Client: The target is a tail fiber assembly protein from Enterobacteriaceae, or possibly one domain of it: MDNKMLTLKNLTRYTPETYISGVIYLRDDEGNDWYESQKLFREDTWKIVYGDDGIICSCAKDVSMLYPVDMSVTEVEALPAGFDADLTWRFDGTSIVKIPQQSV

The starting antibody Fv, numbered sequentially along each chain, is: VH: QVQLQESGPGLVKPSETLSVTCTVSGGSIFSGAYIWGWIRQPPGKGLEWIGSIFHIRKTYYNPSLKSRVTISVDTSKNQFSLKLSSVTAADTAVYYCARGTLNEGGFLYFGGQPPFEHWGQGTLVTVSS VL: DIQMTQSPSTLSASVGDSVTITCRASQSIDSFLAWYQQKPGKAPKLLIYKASTLQSGVPSRFSGSGSGTEFTLTISSLQPDDFATYYCQQFEDSPTTFGQGTKLEIK

Here is the predicted structure of the unmutated complex.
Amino acid sequence: MDNKMLTLKNLTRYTPETYISGVIYLRDDEGNDWYESQKLFREDTWKIVYGDDGIICSCAKDVSMLYPVDMSVTEVEALPAGFDADLTWRFDGTSIVKIPQQSV
Amino acid sequence: QVQLQESGPGLVKPSETLSVTCTVSGGSIFSGAYIWGWIRQPPGKGLEWIGSIFHIRKTYYNPSLKSRVTISVDTSKNQFSLKLSSVTAADTAVYYCARGTLNEGGFLYFGGQPPFEHWGQGTLVTVSS
Amino acid sequence: DIQMTQSPSTLSASVGDSVTITCRASQSIDSFLAWYQQKPGKAPKLLIYKASTLQSGVPSRFSGSGSGTEFTLTISSLQPDDFATYYCQQFEDSPTTFGQGTKLEIK
Repeated sequence: MDNKMLTLKNLTRYTPETYISGVIYLRDDEGNDWYESQKLFREDTWKIVYGDDGIICSCAKDVSMLYPVDMSVTEVEALPAGFDADLTWRFDGTSIVKIPQQSV
Repeated sequence: QVQLQESGPGLVKPSETLSVTCTVSGGSIFSGAYIWGWIRQPPGKGLEWIGSIFHIRKTYYNPSLKSRVTISVDTSKNQFSLKLSSVTAADTAVYYCARGTLNEGGFLYFGGQPPFEHWGQGTLVTVSS
Repeated sequence: DIQMTQSPSTLSASVGDSVTITCRASQSIDSFLAWYQQKPGKAPKLLIYKASTLQSGVPSRFSGSGSGTEFTLTISSLQPDDFATYYCQQFEDSPTTFGQGTKLEIK
């Protein structure tokens, strides 16, 4: 058992000691840099972006295309049938689950 | 390509709520690549950022207006709206909606409130009795 | 809030001239600065972002420079279409703020 999928929790802005002028840098709760951590994600996984409530607002296979400011990023091997980053899905810490919708 | 169009009442009475809606065509407000903002300009004066929304639920407000402003989204109509409560004559302005790009080439060049590359034509809202 | 101060407030020039407009920030904003052009009755148009990067479709006679607290917009070989009001915007910190504007008038 293993199969740990990478997660970067709560990516927030910081200024590293060495930086490129005009570039925004992010680090997660454990101090991992966003740009350095991108290479740790598998190329064949989906990367989902979600807030503190788990609601998923962005998704891509190319992690460099994301804008995860003040959010978390988790990689998953597959997306549920019918998934879209349309705020009707959340990440519960393990799985992508549909948010219950109010019937009219 | 993308087009933004403001619509609003034109005239609002003091102490009431100003409401303006931006209709987006040629692109989705769902997109995680963009942020959607409201900027106003009193006649003959400069520009003031009111607030922005991205990931359709994360809002940023100018502290000078935060107690009176709400930005909301209607995804079914591809619209986002501004409400400003308890208005006075000082709130008379042209109200613009605009779009900013958040990610360029894999580097993050924009912190939360980027420059806006697409603007609506603006709508004047006058606060008067 | 970061205060943005533009100078001059008004500038007169002739077609073919080169002009420089200055924007000063009350604290360092690195390179997080944009320039806009606005004509009467129209929305602002983004010209330059990241202090010196030209927006797509903007003529190369527009250029920007600076970092930290001092920034310039240079318009070389002025055309009739360039007479407008110019605004800078800092996007380093919340709230994003604009300069008060520089009106470029035909002499």

Consultant: All structures here, and all verdicts on whether binding rises, falls or holds, are computed rather than measured.

Client: Assume heavy-chain L102R is introduced. Is binding predicted to drop?

Consultant: Yes, it's predicted to drop. This CDR-H3 leucine rests against target Y67, and with arginine no reliable complex emerges. A charged group probably suits that nonpolar contact poorly. The starting design remains the template, meaning the best design so far.

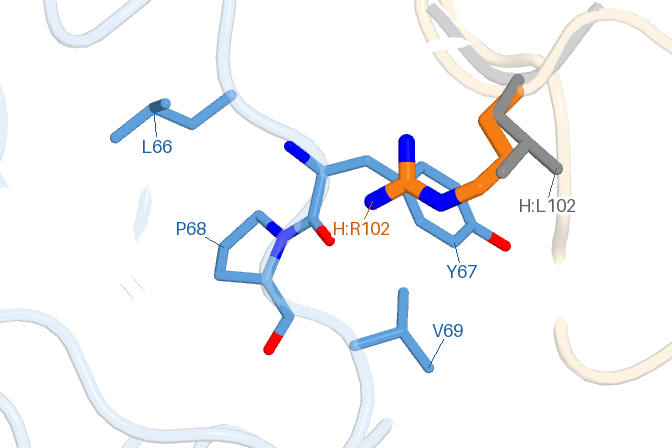
Heavy-chain L102R laid onto the template's pose near target L66, Y67, P68 and V69, with the old side chain gray, the new one orange and the target blue. These views use one predicted model apiece and draw its polar contacts as dashes; some don't hold up in repeat predictions, and the text doesn't count them.

Client: Does heavy-chain N103V improve predicted binding?

Consultant: Yes. In CDR-H3, the asparagine hydrogen-bonds to the backbone of target S64 and L66 and lies against M65. Valine gives up those bonds, keeps M65 and adds packing on Y67, suggesting that nonpolar contact is worth more here. Elsewhere, heavy-chain R57 gains a hydrogen bond to the target I55 backbone and heavy-chain L108 packs against target Y35, while light-chain E92 loses its salt bridge to target R13. This variant becomes the template.

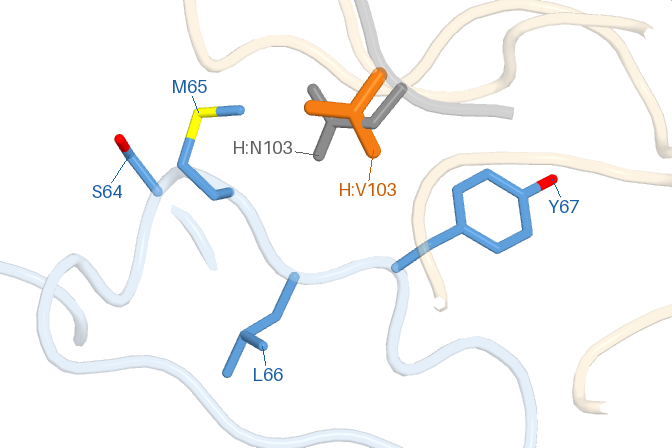
Heavy-chain N103V beside target S64, M65, L66 and Y67.

Client: Could you tell me whether heavy-chain F107I is likely to hurt the interaction?

Consultant: Yes, it likely does. The CDR-H3 phenylalanine touches both V23 and Y35 on the target, whereas isoleucine reaches only V23. Losing the aromatic contact seems to outweigh a new hydrogen bond from heavy-chain H55 to the target C57 backbone.

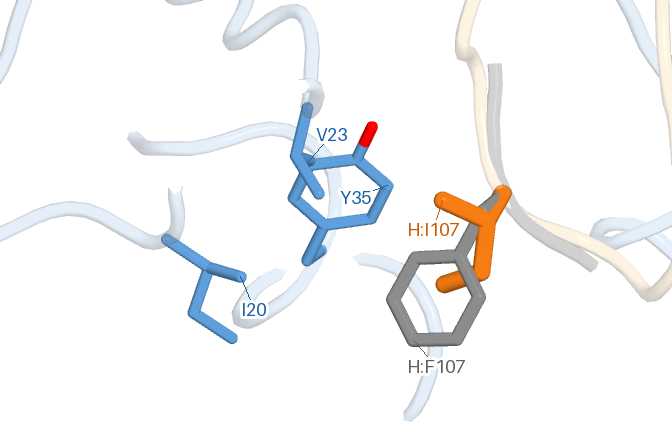
Heavy-chain F107I with target I20, V23 and Y35.

Client: True or false: the light-chain E92Y variant is predicted to bind less tightly than the template.

Consultant: True, it's predicted to bind less tightly. Neither residue holds a steady target contact from this CDR-L3 position, so the contacts don't explain it. Removing a negative charge near target R13 may matter.

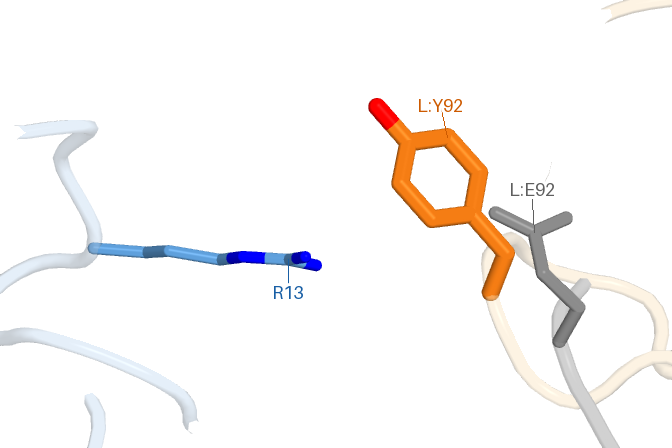
Light-chain E92Y near target R13.

Client: Suppose we make heavy-chain F54Y+F110L. Is binding expected to fall?

Consultant: Yes, it's expected to fall. Heavy-chain F54, in CDR-H2, packs against target Y67, but tyrosine there finds no lasting contact. In CDR-H3, the backbone of F110 hydrogen-bonds to that same Y67, while leucine only grazes it and target I24. Heavy-chain H55 gains contact with target M71, yet both substitutions loosen the hold on Y67, and either could be responsible.

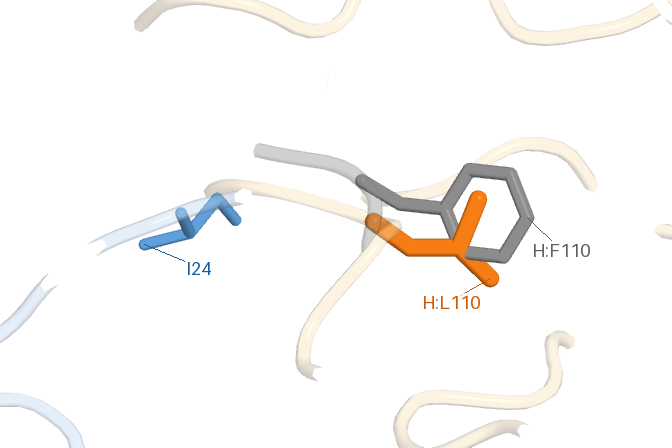
Heavy-chain F110L, from the F54Y+F110L variant, beside target I24.

Client: Does heavy-chain S31E strengthen binding in the predictions?

Consultant: No, it's roughly neutral. Neither serine nor glutamate engages the target from this CDR-H1 position, which probably explains why the added charge is tolerated. The template stays the same.

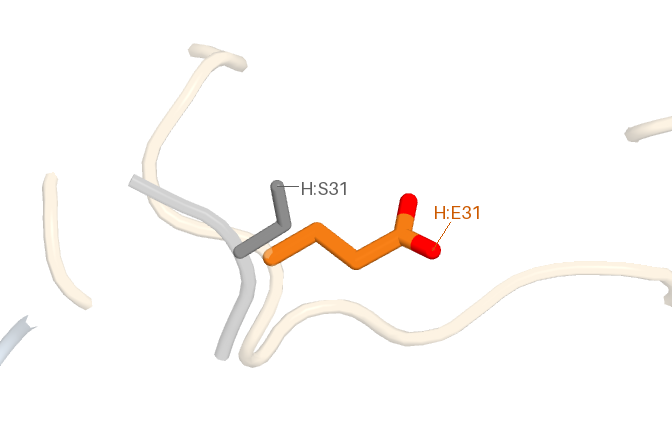
Heavy-chain S31E, with no target residue close enough to draw.

Client: Is heavy-chain P114A likely to harm the interaction?

Consultant: Yes, it likely harms it. Neither residue has a steady target contact, so the cause isn't visible at the interface. Proline restricts the backbone and may help hold the long CDR-H3 loop in shape.

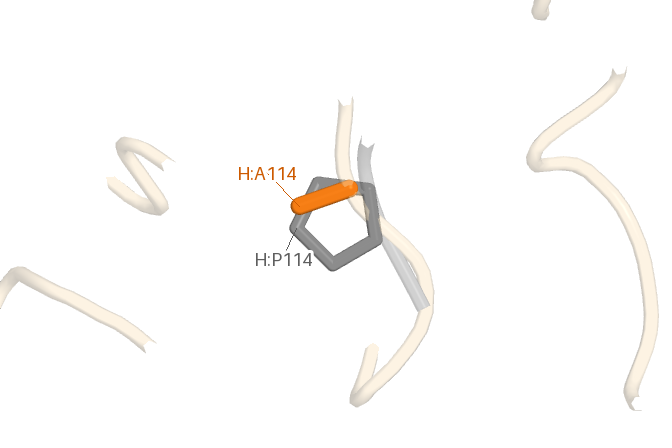
Heavy-chain P114A, with no target residue near enough to show.

Client: True or false: heavy-chain G106P lowers predicted affinity.

Consultant: True, and by a lot. This CDR-H3 glycine only brushes target Y35, Q38 and S64, yet proline leaves no dependable binding pose. Glycine fits tight spaces and adopts backbone angles that proline cannot, and either property might be needed.

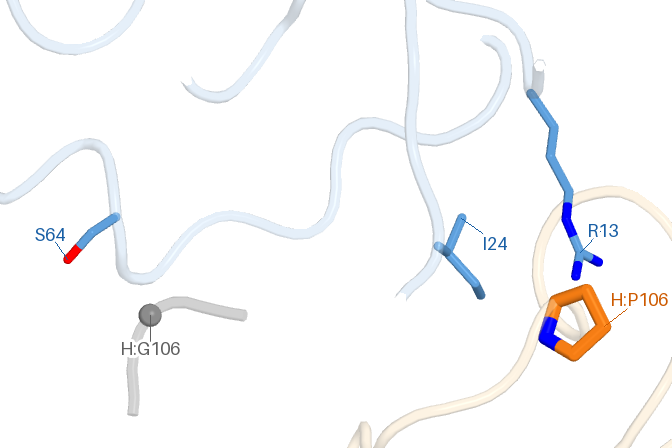
Heavy-chain G106P laid onto the template's pose, with target R13, I24 and S64.

Client: Assume heavy-chain G106S and light-chain D30Q go in together, as G106S+D30Q. Is binding predicted to drop?

Consultant: Yes, it's predicted to drop sharply. The glycine's slight contacts and the light touch of CDR-L1 D30 on target S21 give way to an uncertain complex. Even serine may be too much at heavy-chain 106, but its effect can't be separated from that of the light-chain substitution.

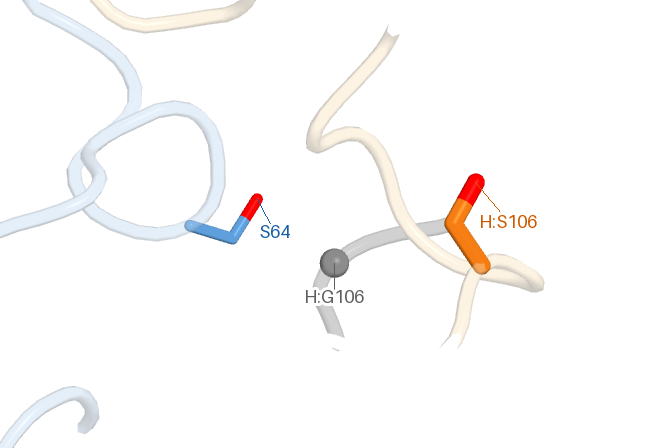
Heavy-chain G106S, from the G106S+D30Q variant, laid onto the template's pose near target S64.

Client: Does heavy-chain G106Y improve modelled binding?

Consultant: No, it makes it far worse, again without a trustworthy pose. Proline, serine and tyrosine differ greatly, so their shared result suggests that this spot near target S64 needs glycine's small size or backbone freedom.

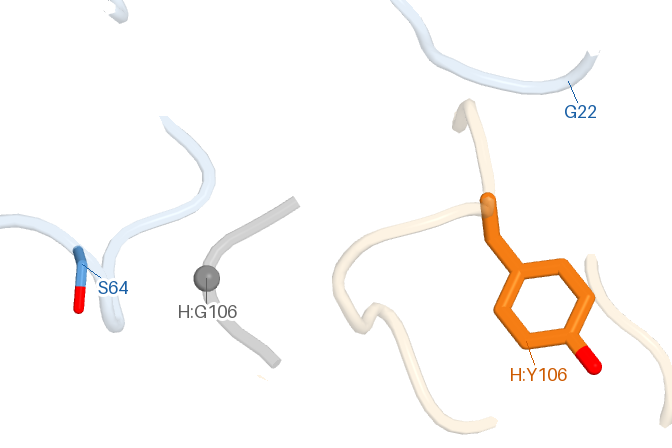
Heavy-chain G106Y laid onto the template's pose, with target G22 and S64.

Client: Would you expect heavy-chain G112V to hurt the interaction?

Consultant: Yes, I'd expect it to hurt badly. This CDR-H3 glycine just skims target Y67, and with valine the antibody has no well-defined placement. A branched side chain may crowd the tyrosine or distort the loop.

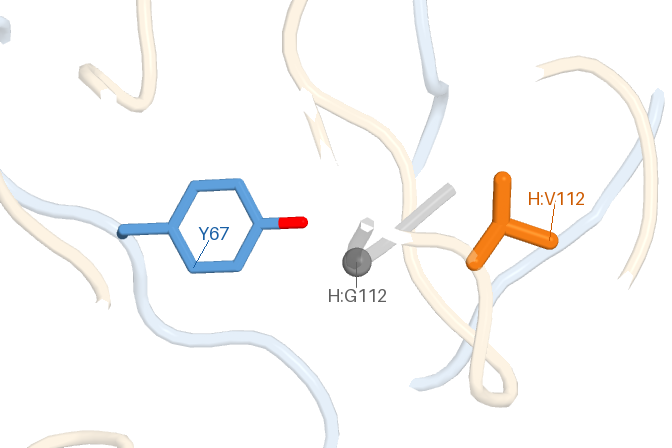
Heavy-chain G112V laid onto the template's pose beside target Y67.

Client: True or false: heavy-chain L108I+F110N is predicted to bind less tightly than the template.

Consultant: True, predicted binding is weaker. Heavy-chain L108, in CDR-H3, uses its backbone to hydrogen-bond with the target I24 backbone and with Y35, and packs against target L26, Y35 and Y67. Isoleucine keeps the bonds and the Y67 contact, but trades packing on L26 and Y35 for I24. Asparagine at heavy-chain 110 loses the backbone bond to target Y67 and only grazes it and I24. This pair alone can't show which substitution is costly.

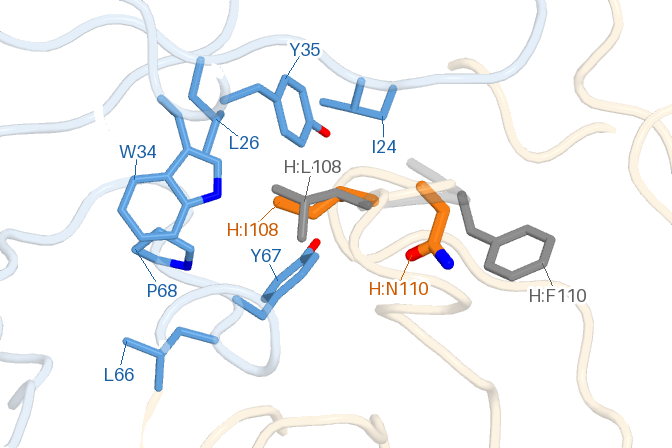
Heavy-chain L108I+F110N with target I24, L26, W34, Y35, L66, Y67 and P68.

Client: Suppose heavy-chain L108Y is introduced. Is binding expected to fall?

Consultant: Yes, it's expected to fall steeply. Leucine sits among target L26, Y35 and Y67, and tyrosine yields no credible complex. That hydrophobic pocket probably lacks room for a large ring with a polar tip.

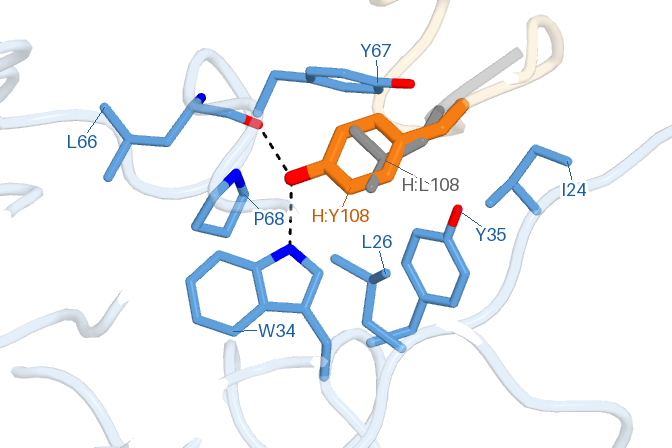
Heavy-chain L108Y with target I24, L26, W34, Y35, L66, Y67 and P68.

Client: Does heavy-chain I56L+Y109T improve predicted binding?

Consultant: Yes, although both positions lose contact. In CDR-H2, I56 packs against target D86 and L87, whereas leucine just reaches L87. In CDR-H3, Y109 rests on target V23, whereas threonine merely brushes G22.

The benefit may be indirect. Heavy-chain F54 now packs against target M71, light-chain D30 against target S21, and heavy-chain F110 against target Y67 in place of its backbone bond. Heavy-chain L108 does lose its packing on target Y35. Neither substitution can take the credit alone, and both enter the template.

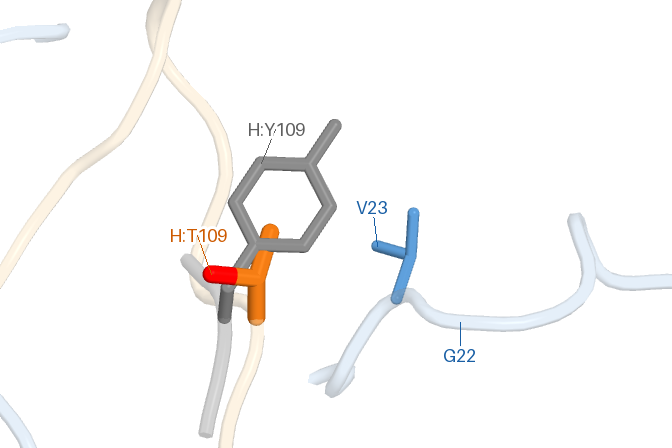
Heavy-chain Y109T, from the I56L+Y109T variant, beside target G22 and V23.

Client: Could you tell me whether heavy-chain L102Y+F110L is likely to hurt?

Consultant: Yes, it likely hurts a great deal. Tyrosine at heavy-chain 102 still packs against target Y67, but leucine at 110 leaves it and barely reaches target G22 and I24. Heavy-chain F54 also loses target M71, and light-chain D30 loses its packing on target S21 and a hydrogen bond to the G22 backbone. Every variant replacing heavy-chain F110 has fared worse, which suggests the ring matters, though each carries another substitution.

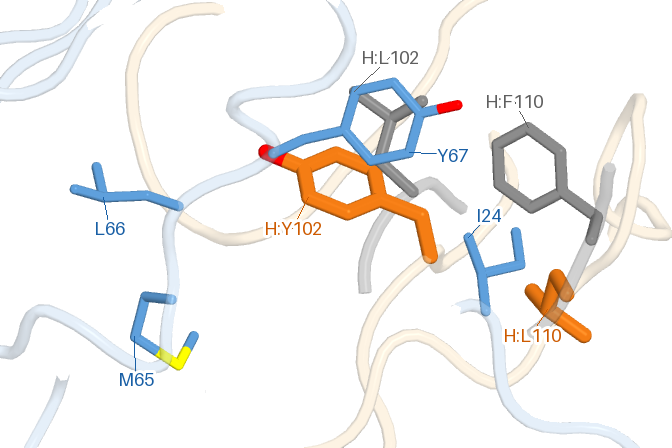
Heavy-chain L102Y+F110L with target I24, M65, L66 and Y67.

Client: True or false: heavy-chain L108I alone is predicted to bind less tightly than the template.

Consultant: False; it's predicted to bind much more tightly. Isoleucine keeps the backbone bonds to target I24 and Y35 and the packing on L26 and Y67, and adds packing on I24. Its branch near the backbone seems to fit the pocket better, despite light-chain D30 and F32 losing packing on target S21 and V23, respectively. This points to F110N as the liability in the earlier pair, although that template was different. L108I is carried forward.

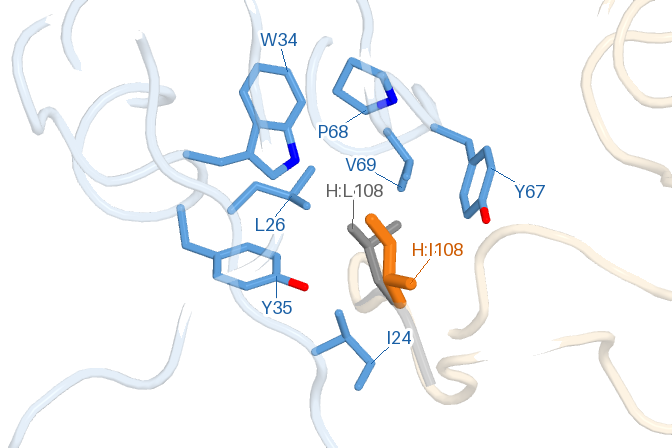
Heavy-chain L108I with target I24, L26, W34, Y35, Y67, P68 and V69.

Client: Assume heavy-chain L56I restores the original residue. Is binding predicted to drop?

Consultant: Yes, it's predicted to drop sharply. Leucine packs against target L87, and isoleucine touches both L87 and D86, while light-chain E92 loses a backbone hydrogen bond to target R13. These contacts don't readily explain so large a loss. Still, the single substitution shows that leucine is favored in this template, even with less contact.

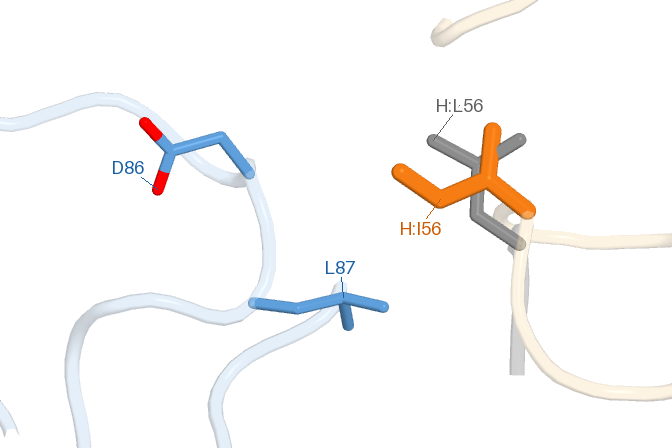
Heavy-chain L56I beside target D86 and L87.

Client: Does heavy-chain R57L with light-chain F32S, or R57L+F32S, improve modelled binding?

Consultant: No, it makes it far worse. The CDR-H2 arginine forms a salt bridge with target D53 and lies along I55 and L87, while leucine keeps only L87. The CDR-L1 phenylalanine covers target G22 and I24, and serine holds neither.

Other contacts shift too. Heavy-chain F107 reaches target I20, light-chain K50 bonds to the target G22 backbone, and heavy-chain F110 swaps packing on target Y67 for a backbone bond. Light-chain D30 and E92 lose hydrogen bonds to target S21 and R13, respectively. The lost salt bridge and lost ring are both plausible causes.

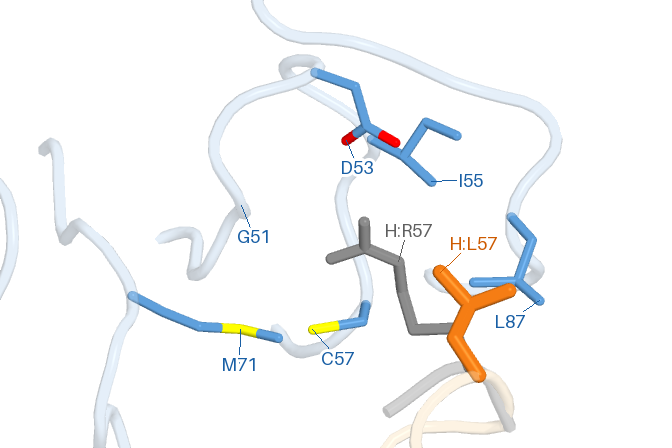
Heavy-chain R57L, from the R57L+F32S variant, with target G51, D53, I55, C57, M71 and L87.

Client: Which design is best overall?

Consultant: The one carrying heavy-chain I56L+N103V+L108I+Y109T. It is predicted to bind far better than the start, with a confidently modelled interface.

Its sequence is: VH: QVQLQESGPGLVKPSETLSVTCTVSGGSIFSGAYIWGWIRQPPGKGLEWIGSIFHLRKTYYNPSLKSRVTISVDTSKNQFSLKLSSVTAADTAVYYCARGTLVEGGFITFGGQPPFEHWGQGTLVTVSS VL: DIQMTQSPSTLSASVGDSVTITCRASQSIDSFLAWYQQKPGKAPKLLIYKASTLQSGVPSRFSGSGSGTEFTLTISSLQPDDFATYYCQQFEDSPTTFGQGTKLEIK

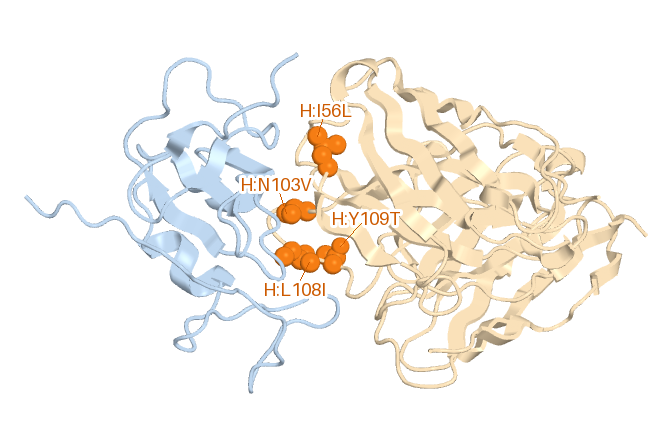
The final complex, with the target pale blue, the binder pale orange and side chains that differ from the start as orange spheres.

Client: What does this target want from a binder?

Consultant: The predictions favor nonpolar packing around target Y67, supplied by heavy-chain F54, L102, V103, I108 and F110. Heavy-chain 108 does best with isoleucine, which fits against target I24 and L26 while its backbone bonds to I24 and Y35. Heavy-chain 107 favors an aromatic ring spanning target V23 and Y35, and 56 favors leucine beside target L87.

Around that core, the best design pairs heavy-chain R57 and K58 with target D53 and D70, and light-chain E92 with target R13. Light-chain D30 and F32 hold the target loop from S21 to I24, though neither is tested alone.

The predictions argue against arginine at heavy-chain 102, a bulky ring at 108, and replacing G106, G112 or P114. Those last residues hardly touch the target and probably preserve the shape or close fit of CDR-H3, so sparse contact doesn't make a position safe to change.